# Mutating a nanobody against a Paramecium glutaredoxin domain

The target was a glutaredoxin domain-containing protein from Paramecium, and the sequence used may be one domain of it.

Target sequence: MGGNSSNIMKPEEIKSEKTVVVYGSDNCPYCFKVKKIFEELNVQIDYRNVDENKNYDEEKQKLMTFLKYDTIPLVFIKNQFIGGCSNVKELEAKGELLNKVQ

Starting nanobody: EVQLVESGGRLVRTGGSLRLSCAASGDTDRIDFMGWFRQAPGKEREVVAEIDWSSGRTWHADFVKGRFTISRDNAKNTVYLQMNSLKPEDTAVYYCAAEDLFNLGDEYDHWGQGTQVTVSS

In silico complex, binder last:
Amino acid sequence: MGGNSSNIMKPEEIKSEKTVVVYGSDNCPYCFKVKKIFEELNVQIDYRNVDENKNYDEEKQKLMTFLKYDTIPLVFIKNQFIGGCSNVKELEAKGELLNKVQ
Amino acid sequence: EVQLVESGGRLVRTGGSLRLSCAASGDTDRIDFMGWFRQAPGKEREVVAEIDWSSGRTWHADFVKGRFTISRDNAKNTVYLQMNSLKPEDTAVYYCAAEDLFNLGDEYDHWGQGTQVTVSS
Repeated sequence: MGGNSSNIMKPEEIKSEKTVVVYGSDNCPYCFKVKKIFEELNVQIDYRNVDENKNYDEEKQKLMTFLKYDTIPLVFIKNQFIGGCSNVKELEAKGELLNKVQ
Repeated sequence: EVQLVESGGRLVRTGGSLRLSCAASGDTDRIDFMGWFRQAPGKEREVVAEIDWSSGRTWHADFVKGRFTISRDNAKNTVYLQMNSLKPEDTAVYYCAAEDLFNLGDEYDHWGQGTQVTVSS
């Protein structure tokens, strides 16, 4: 029973080889900005494009339901929900983003 | 401070074309994103197109895709909106906007005065 038959998904259920997982869209400027921020820090991310993969769109919707959060990007570091682009920008401005990644 | 001045709005016929310009001045090194928005009477303002200033990557709203194109001229600190196949529904005041690199919110914080586009039947 690995699958969740409900309409929610918890962040700890995200499985990735990468420390950073981002649900986003190529039609989303702030999703692009998050990718650019991590790229400039030389951090590889698992970018889950919800436009190209129906499973990622389903995961995004279930995560949004659990988190009560309704915008993309959804950013996770070590399975902890960080928030969206503004939250990443805040961590970067404080010099704390790279520390969270390790 | 960044100042934005739109130009080019006018009356055009259905099916016609128009190019809007937005000249940026002041502290333009602070520009992160620029965009075009529009507001018709009695409607909420809506995004038309956006451009990432450094890379030139663009995004267009679905209702204008294939008809409108945002572009930039970095040497002139200017963005353009090429508007083709115009429809009466495109009638609105068009606004240029910019987002400051240091704005930690995800919002445009510099706005032009607007330029009126009117599309007649």

The site comprised target loop residues D26 to C28 and helical residues in two stretches, P29 to E40 and C85 to A93. Numbering is sequential along each chain and follows no antibody scheme. All structures were computed, and each change in binding reflects how a structure prediction model judged the mutant's interface, with nothing measured.

## D32A, F33R and E99Q

In CDR1, D32 formed a salt bridge with target K33, and F33 lay against target P29, Y30 and K33. E99 in CDR3 hydrogen-bonded to target Y30 and paired with target K33 and K89. The mutant was far less likely to bind, by the model. It could not be placed reliably, perhaps because it removed acids and added a positive charge beside target lysines.

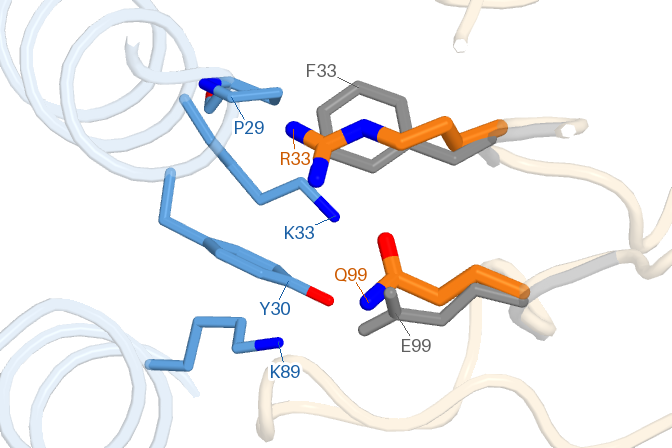
E99Q and F33R overlaid on the baseline pose, with old side chains gray, new ones orange and target P29, Y30, K33 and K89 blue. The close-ups each come from a single predicted structure, whose polar contacts are dashed; some don't hold up in repeat predictions, and the text doesn't count them.

## D32E, E99K and D106Y

Binder D32 and E99 changed again, along with D106 in CDR3, which contacted target Y30, C85, S86 and K89. Predicted binding weakened sharply. No dependable pose emerged, though a lysine at binder position 99 would plausibly repel target K33 and K89.

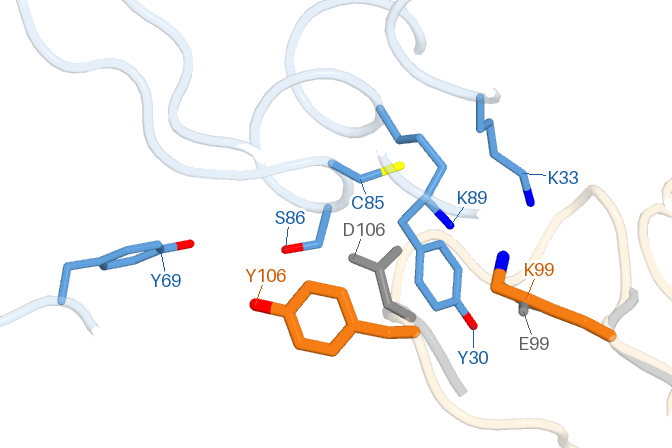
D106Y and E99K overlaid on the baseline pose, near target Y30, K33, S86 and K89.

## D32E, R57M and L104D

Binder D32 paired with target K33, R57 in CDR2 touched target F32 and the D26 backbone, and L104 in CDR3 rested on target K89 and E90. These mutations were predicted to weaken binding. M57 kept only target F32, E32 and D104 hardly reached the target, and binder D106 lost its salt bridge to target K89. Any of these losses could have contributed.

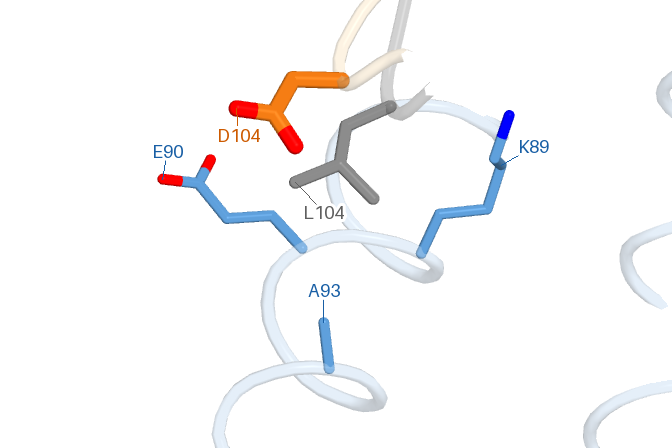
L104D beside target K89, E90 and A93.

## L101R and G105S

In CDR3, L101 had no consistent target contact, while G105 made a backbone hydrogen bond to target K89. The model found this mutant more likely to bind, and it became the baseline. S105 kept the bond, R101 found no stable partner, and binder F33 and L104 lost target Y30 and E90, respectively. The contacts did not explain the gain.

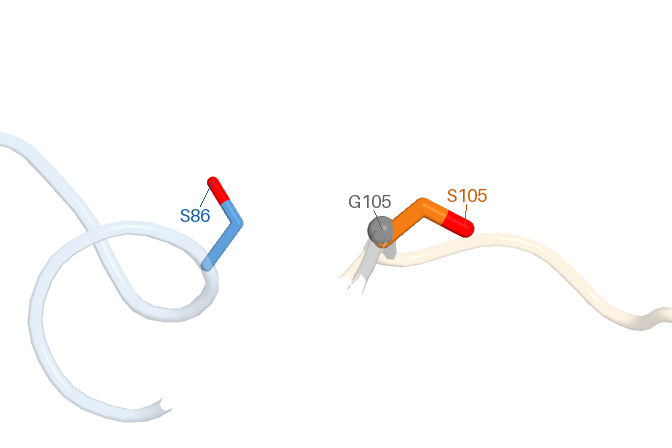
G105S beside target S86.

## D32K, R57S and E99D

Binder D32 paired with target K33, R57 bonded to the target D26 backbone, and E99 engaged target Y30, K33 and K89. Together the mutations were predicted to strengthen binding, and all were carried forward.

K32 lay against target I37 and formed a salt bridge with target E40. S57 touched target F32 and hydrogen-bonded to target K36, while D99 gave up the tyrosine but kept both lysines. Binder F33 left target P29 and gained target F32, K36 and I37. The nanobody seemed to have shifted along the helix to where its charges were better matched, although no single mutation could be credited.

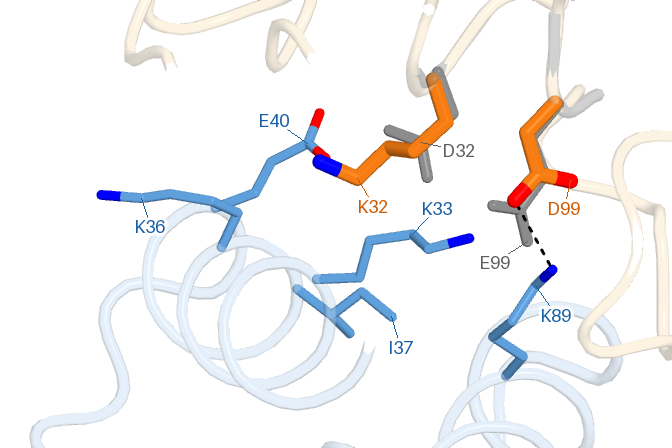
E99D and D32K near target K33, I37, E40 and K89, with the old binder overlaid on the new pose.

## K32D, S57W and D106V

Binder K32 contacted target I37 and E40, S57 met target F32 and K36, and D106 touched target Y30 and hydrogen-bonded to the target S86 backbone. Binding became less likely, by the model. D32 paired with target K36 instead, W57 lay on target P29 and F32, and V106 kept its neighbors without the hydrogen bond. The lost polar contacts may have outweighed the new packing.

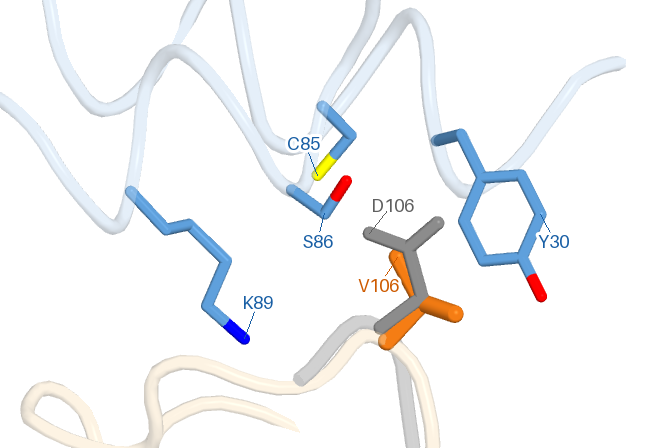
D106V among target Y30, C85, S86 and K89.

## S55K

S55 in CDR2 only grazed target K36 and E39. Lysine here was predicted to weaken binding. K55 found no lasting partner, and binder K32 lost its packing against target I37 and E40 while gaining a salt bridge to target E92. A long, positive side chain near target K36 may have nudged the nanobody out of position.

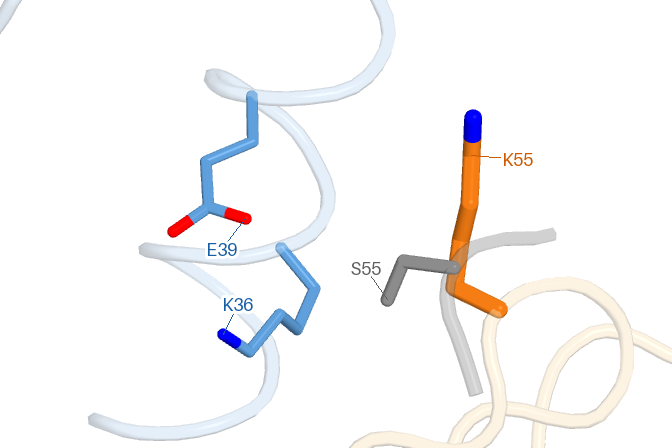
S55K near target K36 and E39.

## R101L

In this baseline, binder R101 formed a salt bridge with target E40. Restoring leucine made the nanobody less likely to bind, by the model. L101 merely brushed target A93, and binder K32 lost its packing against target I37 and E40. This single mutation isolated the value of the arginine, which probably helped hold the nanobody at the acidic end of the site.

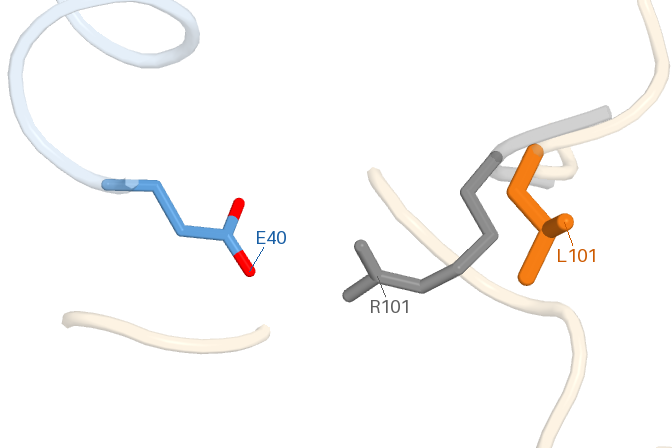
R101L near target E40.

## F33Q and Y108W

Binder F33 nestled among target F32, K33, K36 and I37, while Y108 in CDR3 skimmed target K33. The model predicted much weaker binding. Q33 and W108 each packed against target K33 alone. A polar glutamine probably could not replace a ring lying on hydrophobic residues and lysine carbon chains, though the tryptophan may have shared the blame.

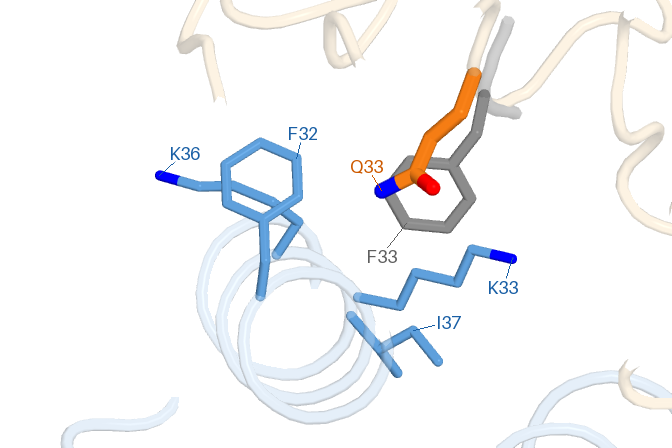
F33Q among target F32, K33, K36 and I37.

## L104T

Binder L104 rested against target E90. With threonine, the nanobody was more likely to bind, by the model, and this mutant became the baseline. T104 touched the same residue, so the contacts offered no explanation. A smaller, polar side chain may simply have suited a charged neighbor better.

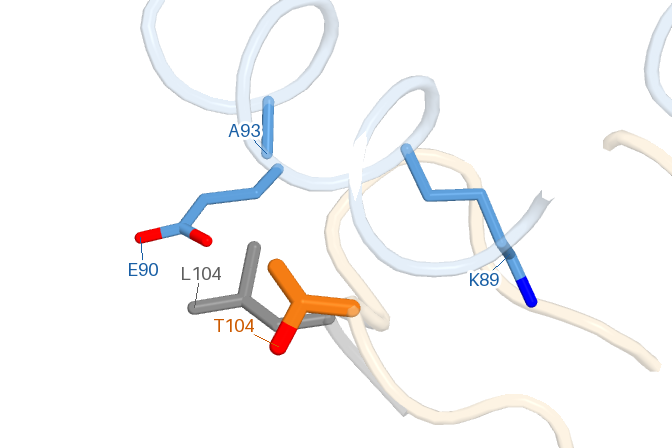
L104T beside target K89, E90 and A93.

## S55Y, R101N and Y108Q

Binder S55 lightly touched target K36, R101 paired with target E40, and Y108 leaned on target K33. Predicted binding fell steeply. Y55 reached target E40, but N101 and Q108 made only glancing contacts, and binder D52 came close to target E40. Trading a salt bridge for a meeting of two acids was a likely cost.

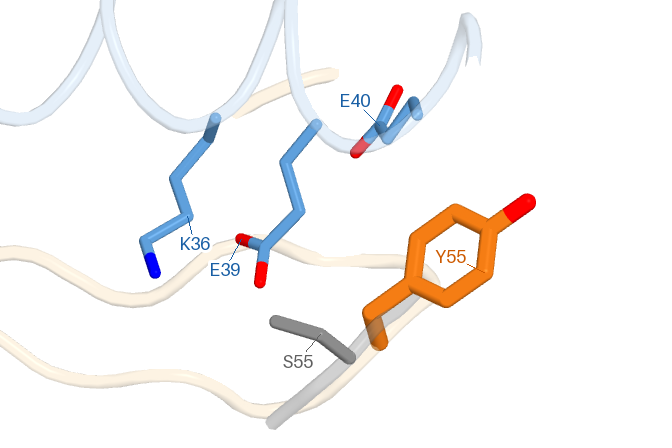
S55Y near target K36, E39 and E40.

## K32D, D99E and R101L

These mutations restored three starting residues. Binder K32 and R101 had both paired with target E40, and D99 with target K33 and K89. By the model, the mutant was far less likely to bind. E99 kept its salt bridges, but L101 had no regular contact, and target E40 now faced binder D32 and D52. Repulsion had probably replaced attraction there.

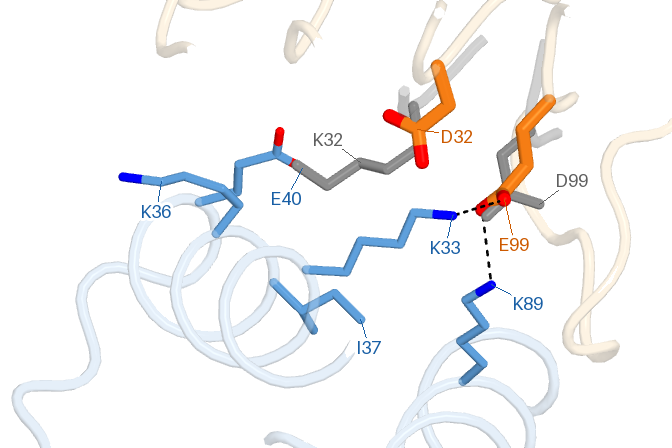
D99E and K32D near target K33, K36, I37, E40 and K89.

## F33Y, S57F and R101S

Binder F33 sat among target F32, K33, K36 and I37, S57 contacted target F32 and K36, and R101 paired with target E40. The combination was predicted to weaken binding greatly. The model settled on no trustworthy pose, so crowding by the larger side chains and loss of the salt bridge remained conjectures.

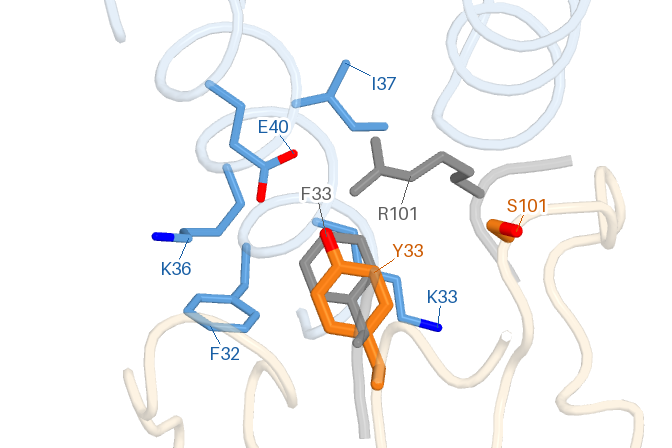
F33Y and R101S with target F32, K33, K36, I37 and E40.

## D100S, F102I and Y108P

In CDR3, D100 had no persistent contact, F102 grazed target A93, and Y108 lay against target K33. This mutant was more likely to bind, by the model, and took over as the baseline. S100 and P108 made no regular contact and I102 still only grazed target A93, but binder E50 now packed against target K33. The benefit may have been indirect, through loop shape or room around that lysine.

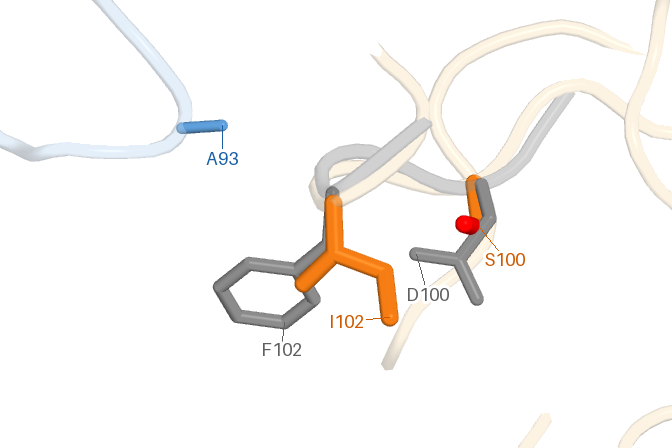
F102I and D100S with target A93.

## S57T

Binder S57 touched target F32 and K36 and hydrogen-bonded to the latter. Threonine left predicted binding essentially unchanged, and the baseline kept serine. T57 retained the packing without the hydrogen bond, suggesting that the bond itself was dispensable.

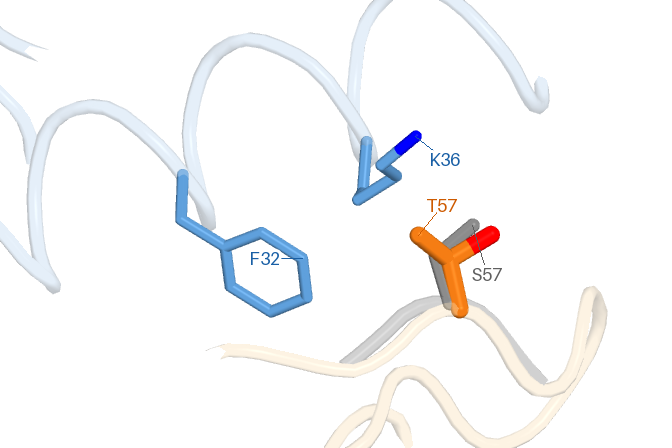
S57T beside target F32 and K36.

## F33I and D106E

Binder F33 spanned target F32, K33, K36 and I37, while D106 touched target Y30 and bonded to the target S86 backbone. The pair weakened predicted binding. I33 reached only target K33, and E106 lay against target Y30 and S86 without the hydrogen bond. Keeping hydrophobicity and charge was apparently not enough when the shapes changed.

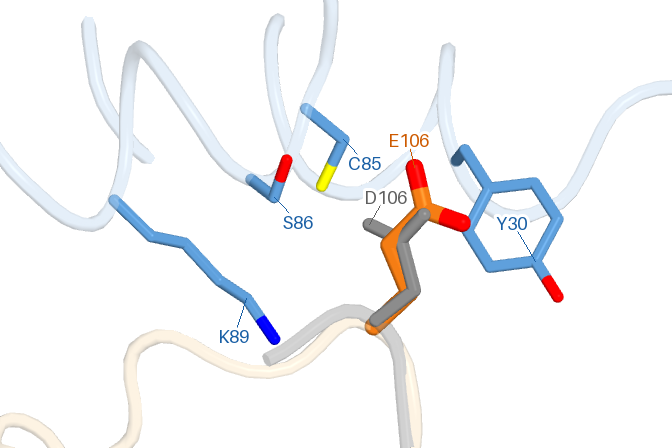
D106E among target Y30, C85, S86 and K89.

## F33Y and D99P

Binder F33 occupied the same helical patch, and D99 bridged target K33 and K89. Binding became far less likely, by the model, which could not position the mutant with confidence. Proline removed the acid and may have distorted CDR3. The tyrosine was also suspect, since both mutants carrying it lacked a reliable pose, but it was never tested alone.

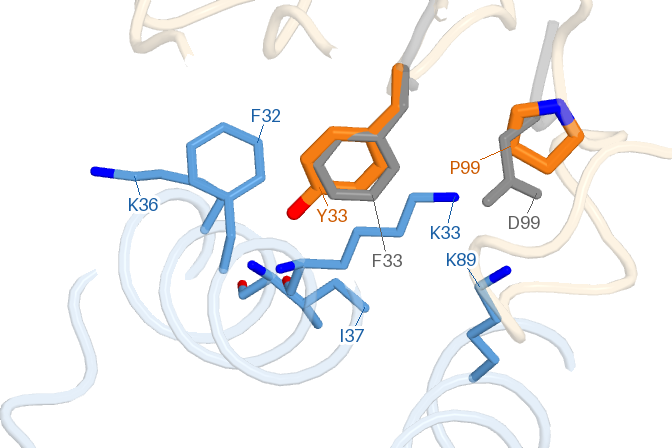
F33Y and D99P overlaid on the baseline pose, near target F32, K33, K36, I37 and K89.

## K32D, D99E and R101L on the updated baseline

Binder K32 and R101 still paired with target E40, and D99 with target K33 and K89. The reversions were again predicted to weaken binding severely. E99 held both lysines and L101 now lay on target I37 and K89, but D32 had no stable partner and binder D52 approached target E40. The added packing apparently could not make up for the lost salt bridges.

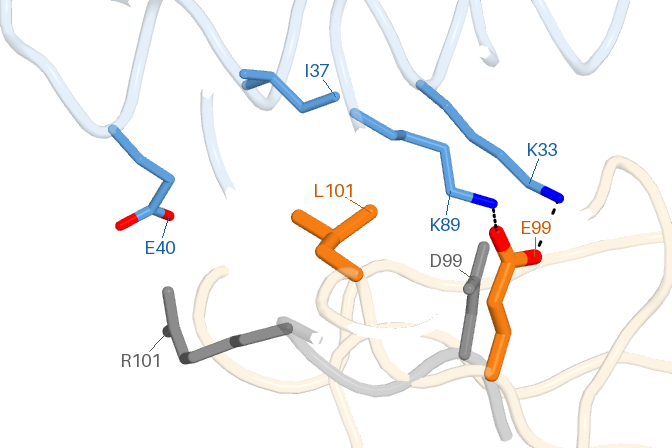
D99E and R101L near target K33, I37, E40 and K89.

## K32H, F33W and S54K

Binder K32 engaged target I37 and E40, F33 covered target F32, K33, K36 and I37, and S54 in CDR2 just reached target E40. The model found the mutant less likely to bind. H32 made only faint contacts and W33 missed target I37, while K54 formed a salt bridge with target E40. That bridge seemed insufficient to offset the looser fit of CDR1.

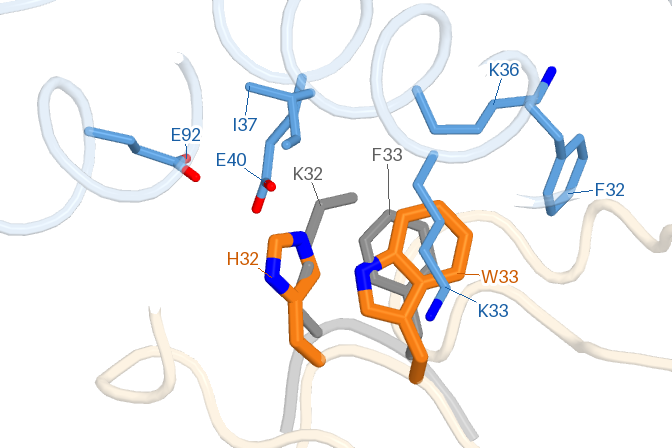
F33W and K32H near target F32, K33, K36, I37, E40 and E92.

## The final design

The best design carried D32K, R57S, E99D, D100S, L101R, F102I, L104T, G105S and Y108P. By the model, it was far more likely to bind than the starting nanobody, and its interface was predicted with confidence.

Final sequence: EVQLVESGGRLVRTGGSLRLSCAASGDTDRIKFMGWFRQAPGKEREVVAEIDWSSGSTWHADFVKGRFTISRDNAKNTVYLQMNSLKPEDTAVYYCAADSRINTSDEPDHWGQGTQVTVSS

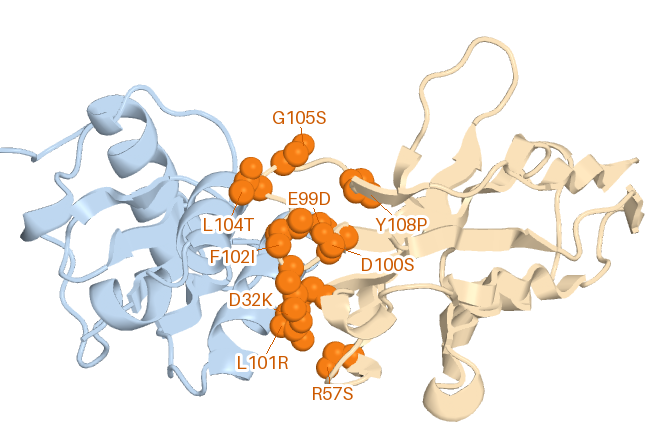
The final complex, with the target pale blue, the binder pale orange and side chains that differ from the start as orange spheres.

## What the predictions favored

The predictions favored an aromatic center surrounded by matched charges. Binder F33 covered target F32, K33, K36 and I37, and every mutant that replaced it fared worse, although each carried other mutations too. Binder W59, never varied, lay against target N27, C28, P29 and F32 and bonded to the target D26 backbone.

Around that center, the model preferred long, positive side chains at binder positions 32 and 101, facing target E40. The evidence was clearest for R101, which was reverted alone. Target K33 and K89 were met by acids, with binder D99 reaching both and E50 also pairing with target K33. Aspartate at binder position 106 made a hydrogen bond to the target S86 backbone that valine and glutamate did not. Small, polar residues suited the edges: serine or threonine at binder position 57, and threonine at 104.

The predictions argued against lysine at binder position 55 and, from combined mutations only, against removing the acid at 99, placing large aromatics at 57, replacing the phenylalanine at 33, or bringing binder acids close to target E40.